Shaping a minibinder for 8-oxo-dGTP diphosphatase

Our target is a bacterial 8-oxo-dGTP diphosphatase: MTISLIPLTWRKAEVDSQGGVGQNNQPMIVVAAVIKKDGRVLLAERSGKGPAGGWEFPGGKVERGETPELALAREIQEELKVTIRVGPLLDTVNLPDLPGTKLMAFEAELLSDTISLTSHGCYAWARPEELWQFRLLPADRELVERLQARNYFR

We start from this 70-residue minibinder: RPIPLTPASQRLADELAAIAEQPGNVEAERQMRRLAERRMAEAPNEREKTIMHNILMAVLYQYREWKAAQ

Computed backbone of the complex, before any changes:
Amino acid sequence: MTISLIPLTWRKAEVDSQGGVGQNNQPMIVVAAVIKKDGRVLLAERSGKGPAGGWEFPGGKVERGETPELALAREIQEELKVTIRVGPLLDTVNLPDLPGTKLMAFEAELLSDTISLTSHGCYAWARPEELWQFRLLPADRELVERLQARNYFR
Amino acid sequence: RPIPLTPASQRLADELAAIAEQPGNVEAERQMRRLAERRMAEAPNEREKTIMHNILMAVLYQYREWKAAQ
């Protein structure tokens, strides 16, 4: 089956006015899902990827020709074997370990109950007040701080 | 490794973009939501409905970004 993406032609004029270079010098986008269930949010612990272990909201890189929302649904299906309904964008923060890369965090709803990890070491359903007990990666920690400051979890 | 879209889902994406491109359409977001709801009601299964919902969210986000840049 051929891979297809959404043509968003109304953004073309903005890119053309920037000299038509497209994505060559644009920041890489990583997406993450704030998956809520029963007053808790899902965190996953990295296993063997990059720096020593740490907890994150699950997600991954946006591939060329892919929208952030569809990339998020794909990554969650691949990593957790679950389907999500992608909600609104919550925030965008810089990834300090990957200069020029931004983390886009979306609210998301879990549509299936069974999580099967394919690349993370473990997962946890954390109450908002428990989030600071996890060794969160720097960008994920900043995201939590911003969401807490605007009372997102209440 | 992007997820391939069915012809119906691709058609929805194109229809939503066409609404977003209408000059001066102050009802664009409402129209896009209603159209997506109609197409989702016609979809053959829950997986396709979910894909259509995620398409709607992608178009709405990019439309709002474009409007804010005007």

Every structure and every effect on binding that follows is computed by a predictive model, not measured.

We begin with E21Q+I55A. The binder's E21, in helix 1, has no lasting contact with the target, and its I55, in helix 3, only grazes target L70. The predicted verdict is a gain. Q21 now rests against target W10, while A55 still only grazes L70. A neutral amide may sit more comfortably beside that aromatic ring, but we cannot divide the credit. Both mutations are carried forward.

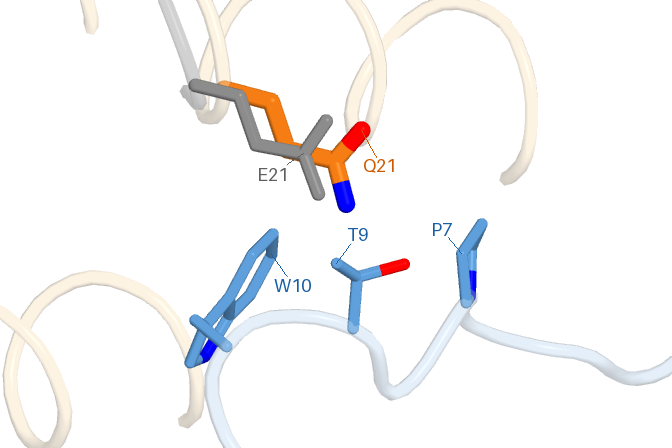
E21Q near target P7, T9 and W10, with the old side chain gray, the new one orange and target residues blue. Only one of the repeated predictions is pictured each time, with dashes for its possible hydrogen bonds; the text follows the consensus of the predictions, so the two can differ.

Next comes A58L+V59R, in helix 3. Binder A58 lies against target T67 and L70, and V59 touches the binder-facing side of target I6. Predicted affinity is far lower than for the best design so far, and the model finds no convincing placement. Leucine may crowd the alanine's space, or arginine may be a poor partner for the hydrophobic I6.

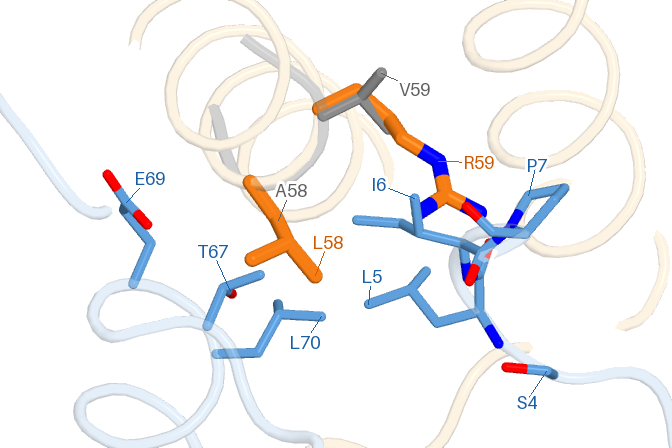
A58L+V59R laid onto the earlier pose, with target I6, T67, E69 and L70.

Now take T50V+H53Q. Binder T50 touches target T83 and R85. Binder H53 leans on R85 and hydrogen-bonds both to it and to the backbone of target V86. Modelled binding seems far weaker, with no reliable pose. I suspect glutamine cannot reproduce the ring's combination of packing and hydrogen bonding, though this pair does not isolate it.

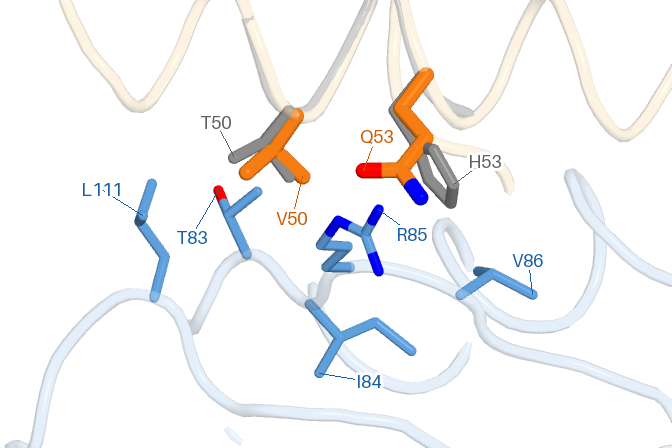
T50V+H53Q laid onto the earlier pose, with target T83, R85 and V86.

In V59F+Q62E, both original binder residues touch target I6, and Q62 also reaches target T67. We drop this candidate, as it is predicted to bind far worse. Its position on the target is uncertain. The bulk of phenylalanine is one plausible cause, but the added charge could also matter on this design.

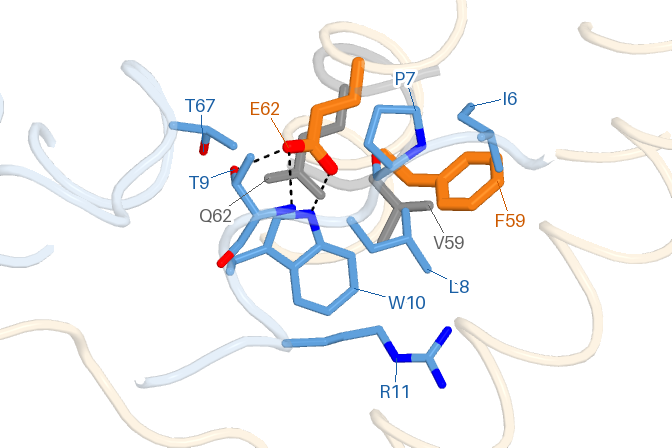
V59F+Q62E near target I6, L8, W10 and T67.

Here is a single mutation, Y61E. The binder's tyrosine, in helix 3, covers target T67, P68 and E69, at the start of a helix. The computed verdict is a large loss, without a trustworthy pose. We have removed a broad ring and put a negative charge near target E69, so lost packing and repulsion are both likely.

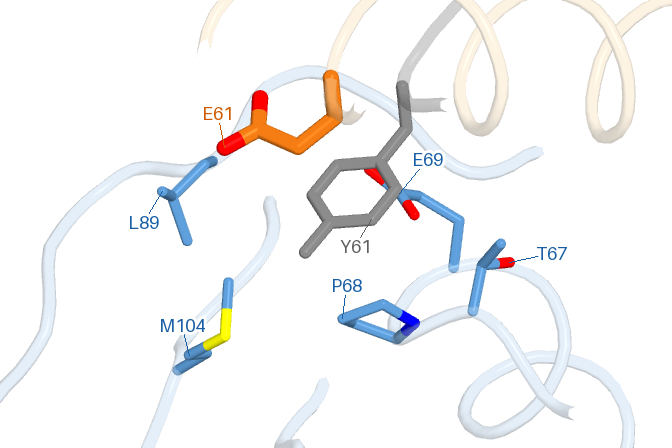
Y61E near target T67, P68 and E69.

We turn to T50I+M57I. Binder T50 touches target T83 and R85, and M57 lies against target E69. Predicted affinity is lower than for the best design so far. Both isoleucines keep those partners and I50 adds target L111, but the pose shifts, with new contacts at target M1, I3 and W10. Perhaps isoleucine, branched close to the backbone, fits less easily than flexible methionine. The extra contacts bring no net benefit.

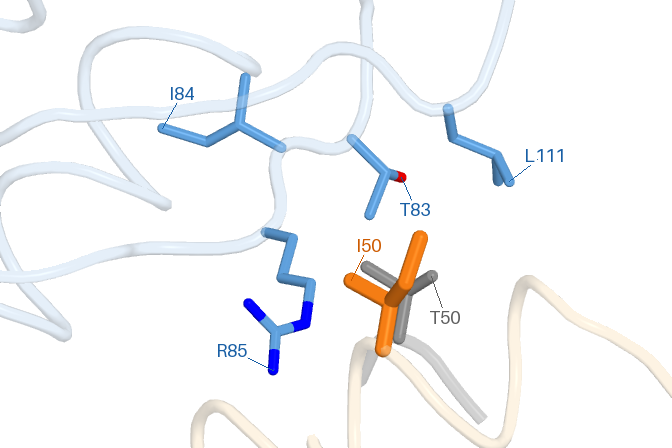
T50I near target T83, R85 and L111.

M57Y changes that same binder methionine, beside target E69, on its own. Binding seems far weaker in the prediction, and the model cannot settle on a placement. A rigid aromatic ring is probably too much for the space between the target's helix and its neighbouring strand.

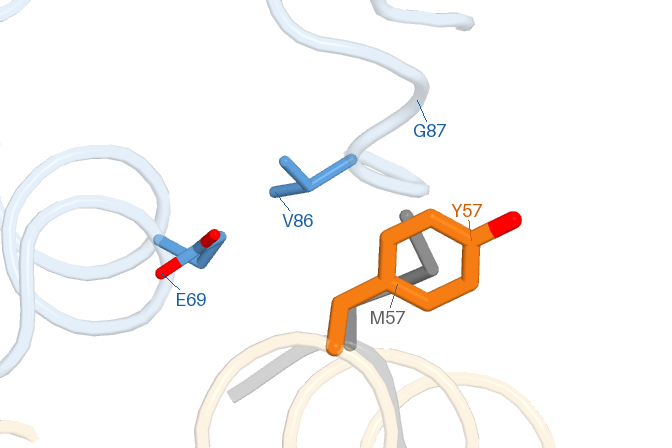
M57Y near target E69, V86 and G87.

With Y61R we return to the binder tyrosine over target T67, P68 and E69. This one is a keeper, predicted to bind better. The arginine forms a salt bridge with E69, retains P68, and reaches target L89, M104 and F106. Nearby, binder M57 moves from E69 to target G87. Arginine seems to suit both aspects of this site, offering a long stem for the hydrophobic residues and a positive tip for the acid. That also fits the loss with glutamate. R61 joins the best design so far.

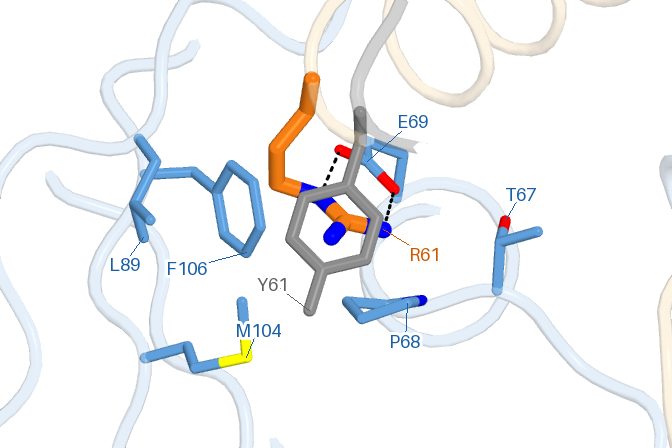
Y61R among target P68, E69, L89, M104 and F106.

Over in helix 1, we try Q10R+A17V. Binder Q10 touches target S4, and A17 touches target P7. The predicted verdict is neutral. Neither replacement holds a contact, although binder Q21 picks up a hydrogen bond to the backbone of target I3. The original contacts appear to contribute little, and we keep the design we had.

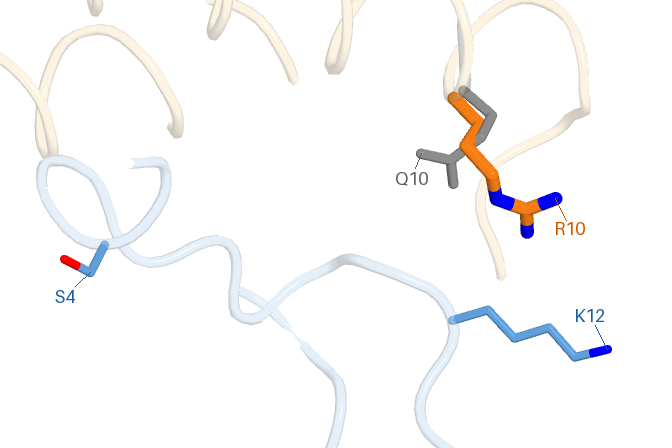
Q10R near target S4 and K12.

The next candidate is Q21H+M57Q. Binder Q21 rests on target W10, and M57 on target G87 and P88. Computed affinity is lower than for the best design so far. H21 contacts target L5 and I6 instead, while Q57 only brushes E69, V86 and G87. A polar amide probably covers the strand less well than methionine, though leaving W10 may cost something too.

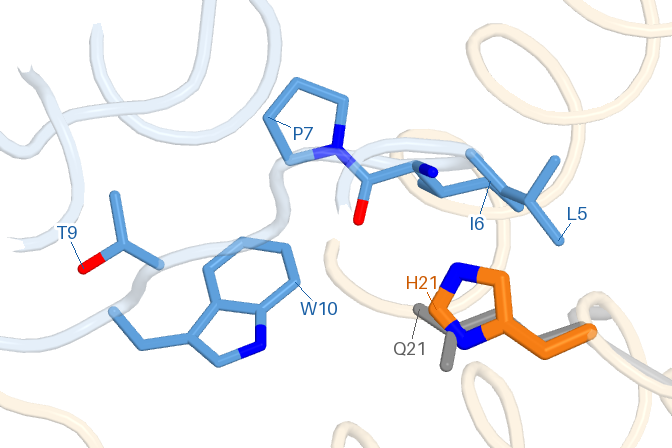
Q21H near target L5, I6 and W10.

Consider A55I+Q62M, which restores the starting isoleucine. Binder A55 grazes target L70, and Q62 lies against target W10. Predicted binding is far stronger than for the best design so far. I55 now makes real contact with L70, whereas M62 only skims target W10 and T67. Better hydrophobic packing is a tempting explanation, but this isoleucine hardly reached L70 in the starting design, and the contacts do not fully explain so large a gain. Both mutations are carried forward.

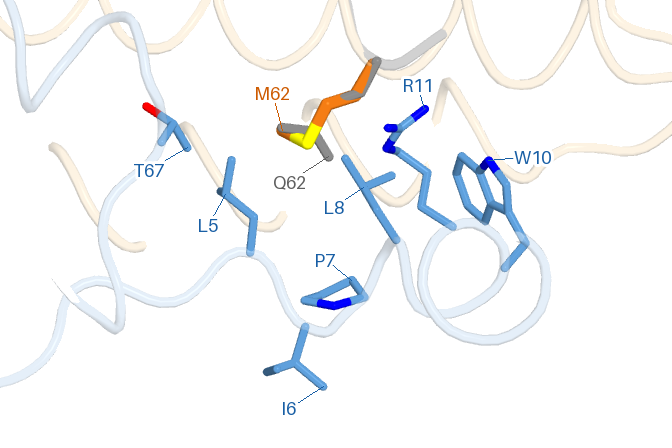
Q62M near target L8, W10 and T67.

P4F sits in the binder's opening loop, where the proline just brushes target M1. We drop it, since it is expected to bind worse. The phenylalanine finds no lasting partner, although binder Q10 gains a hydrogen bond to the backbone of target L5. Proline may have been useful for restraining the loop.

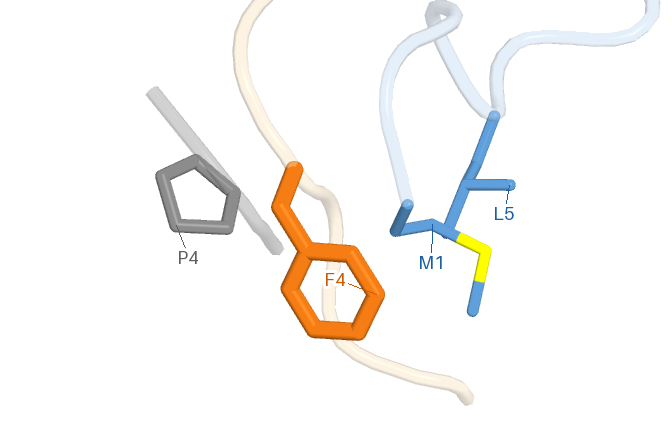
P4F near target M1 and L5.

Now for I3M+Q21E. Binder I3 lies against target R74, and binder Q21 against target W10. The modelled verdict is neutral, so neither mutation is kept. The pose shifts, binder M3 only grazes R74, and E21 moves to target I3 and S4. These parts of the binder seem able to trade contacts at little cost.

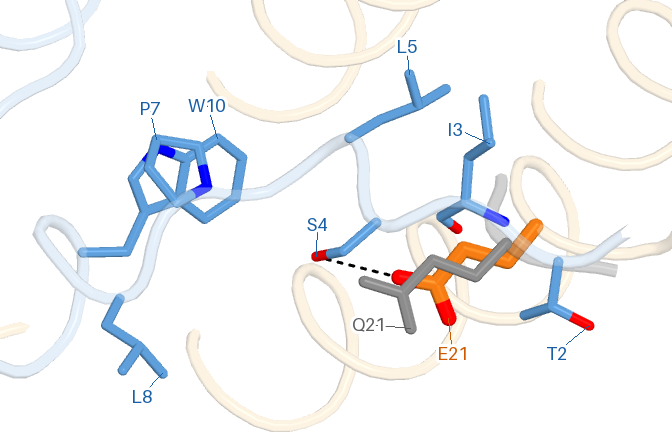
Q21E near target I3, S4 and W10.

I3M+T50V again changes the binder isoleucine beside target R74, along with the threonine against target T83 and L111. Predicted affinity is about the same as for the best design so far, which stays. M3 loses its contact and binder Q21 leaves target W10, but V50 keeps both partners. Valine is close to threonine in shape, so the hydroxyl looks dispensable. That points more firmly to H53Q as the cause of the earlier large loss.

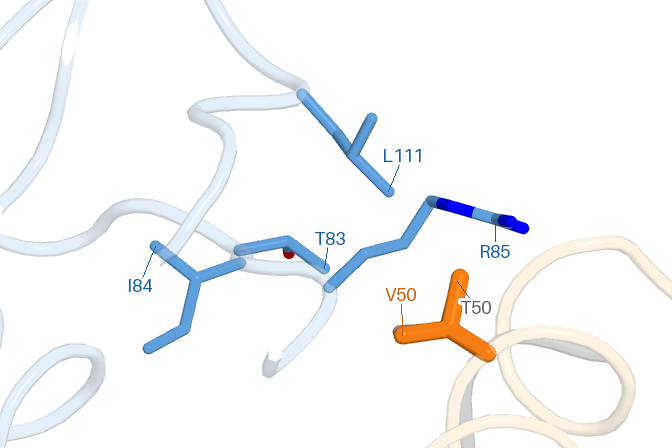
T50V near target T83, R85 and L111.

In Q21E+M62E, binder Q21 starts against target W10, and M62 lightly touches target W10 and T67. Computed binding seems level, and we keep neither mutation. E21 stays on W10, while E62 contacts L8 and W10 and hydrogen-bonds to the backbone of target T9. Apparently neither glutamine at 21 nor methionine at 62 is essential here. It also makes V59F the likelier cause of the loss with V59F+Q62E, although the surrounding design has changed.

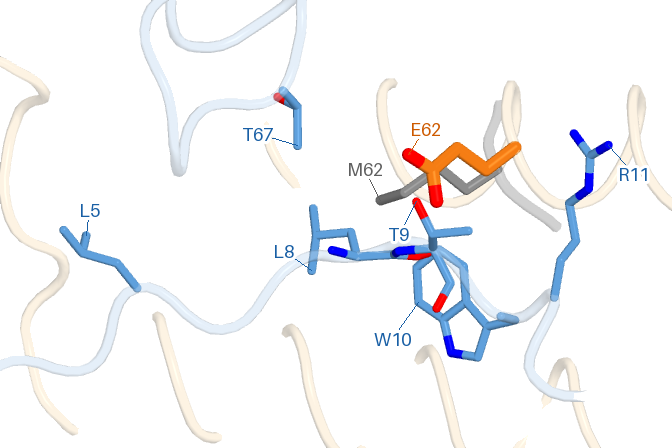
M62E near target L8, T9 and W10.

We move to A58N+W66L. Binder A58 nestles against target T67 and E69, and W66 lies on target W10. This candidate is dropped, with far weaker predicted binding. The binder adopts a different pose, in which neither new residue holds a contact. Asparagine may not fit the alanine's space, and leucine offers W10 less surface than tryptophan does. Either could dislodge the helix.

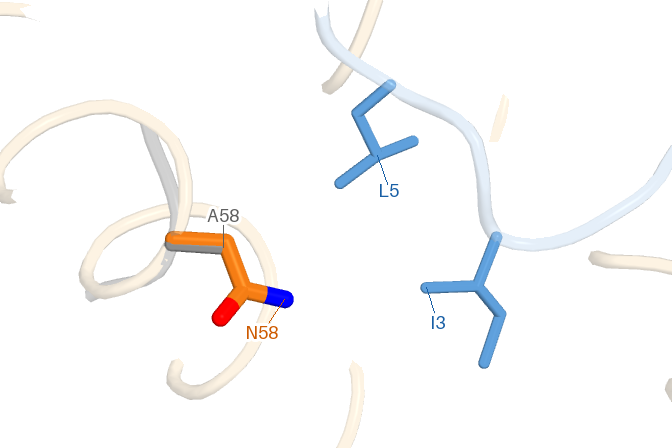
A58N with the old binder laid onto the new pose, near target I3 and L5.

Then there is L5R+A58V. The binder's loop residue L5 touches target I3, and its A58 touches target T67 and E69. The predicted verdict is a large loss. R5 moves to target M1, while V58 keeps the alanine's partners, so the contacts alone do not explain the size of the drop. Every candidate that enlarges position 58 does far worse, which suggests a tight fit, though each carries a second mutation.

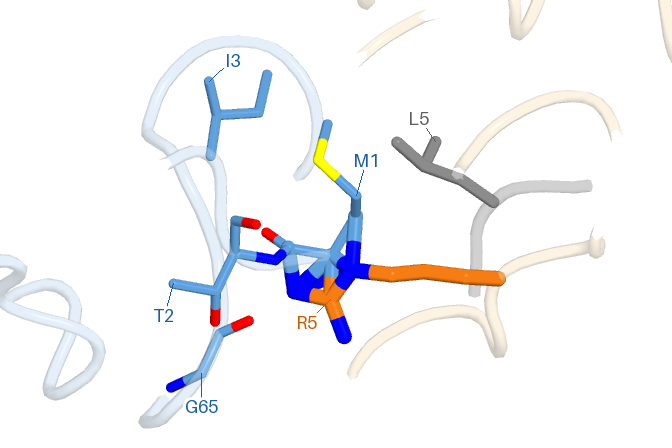
L5R near target M1, T2 and I3.

The best design overall is therefore the one reached with A55I+Q62M. It differs from the start by E21Q+Y61R+Q62M, has a confidently modelled interface, and is predicted to bind far better. Its sequence is: RPIPLTPASQRLADELAAIAQQPGNVEAERQMRRLAERRMAEAPNEREKTIMHNILMAVLRMYREWKAAQ

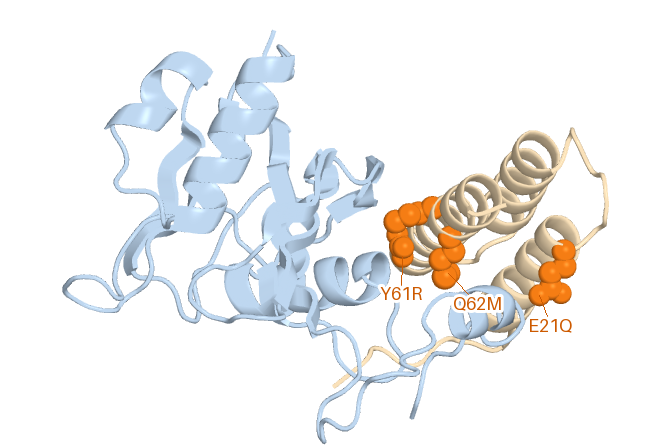
The final complex, with the target pale blue, the binder pale orange and side chains that differ from the start as orange spheres.

So what does this target want? The predictions favor an interface carried by the binder's third helix. Binder H53 and N54 hydrogen-bond to the target strand from I84 to V86, although N54 was never varied. Position 57 favors flexible, hydrophobic methionine over target G87 and P88. Position 58 appears to need something as small as alanine, and isoleucine at 55 supplies a hydrophobic partner for target L70. The clearest single improvement is arginine at 61, pairing with target E69 and reaching L89, M104 and F106.

Around that core, the predictions favor keeping binder P4, and more tentatively V59 and the W66 that rests on target W10. Binder position 50 accepts threonine or valine, and positions 3, 10, 17, 21 and 62 allow some freedom. The things to avoid are an acid at 61, an aromatic ring at 57 and, on the evidence of paired mutations, extra bulk at 58 or 59 or the loss of the histidine at 53.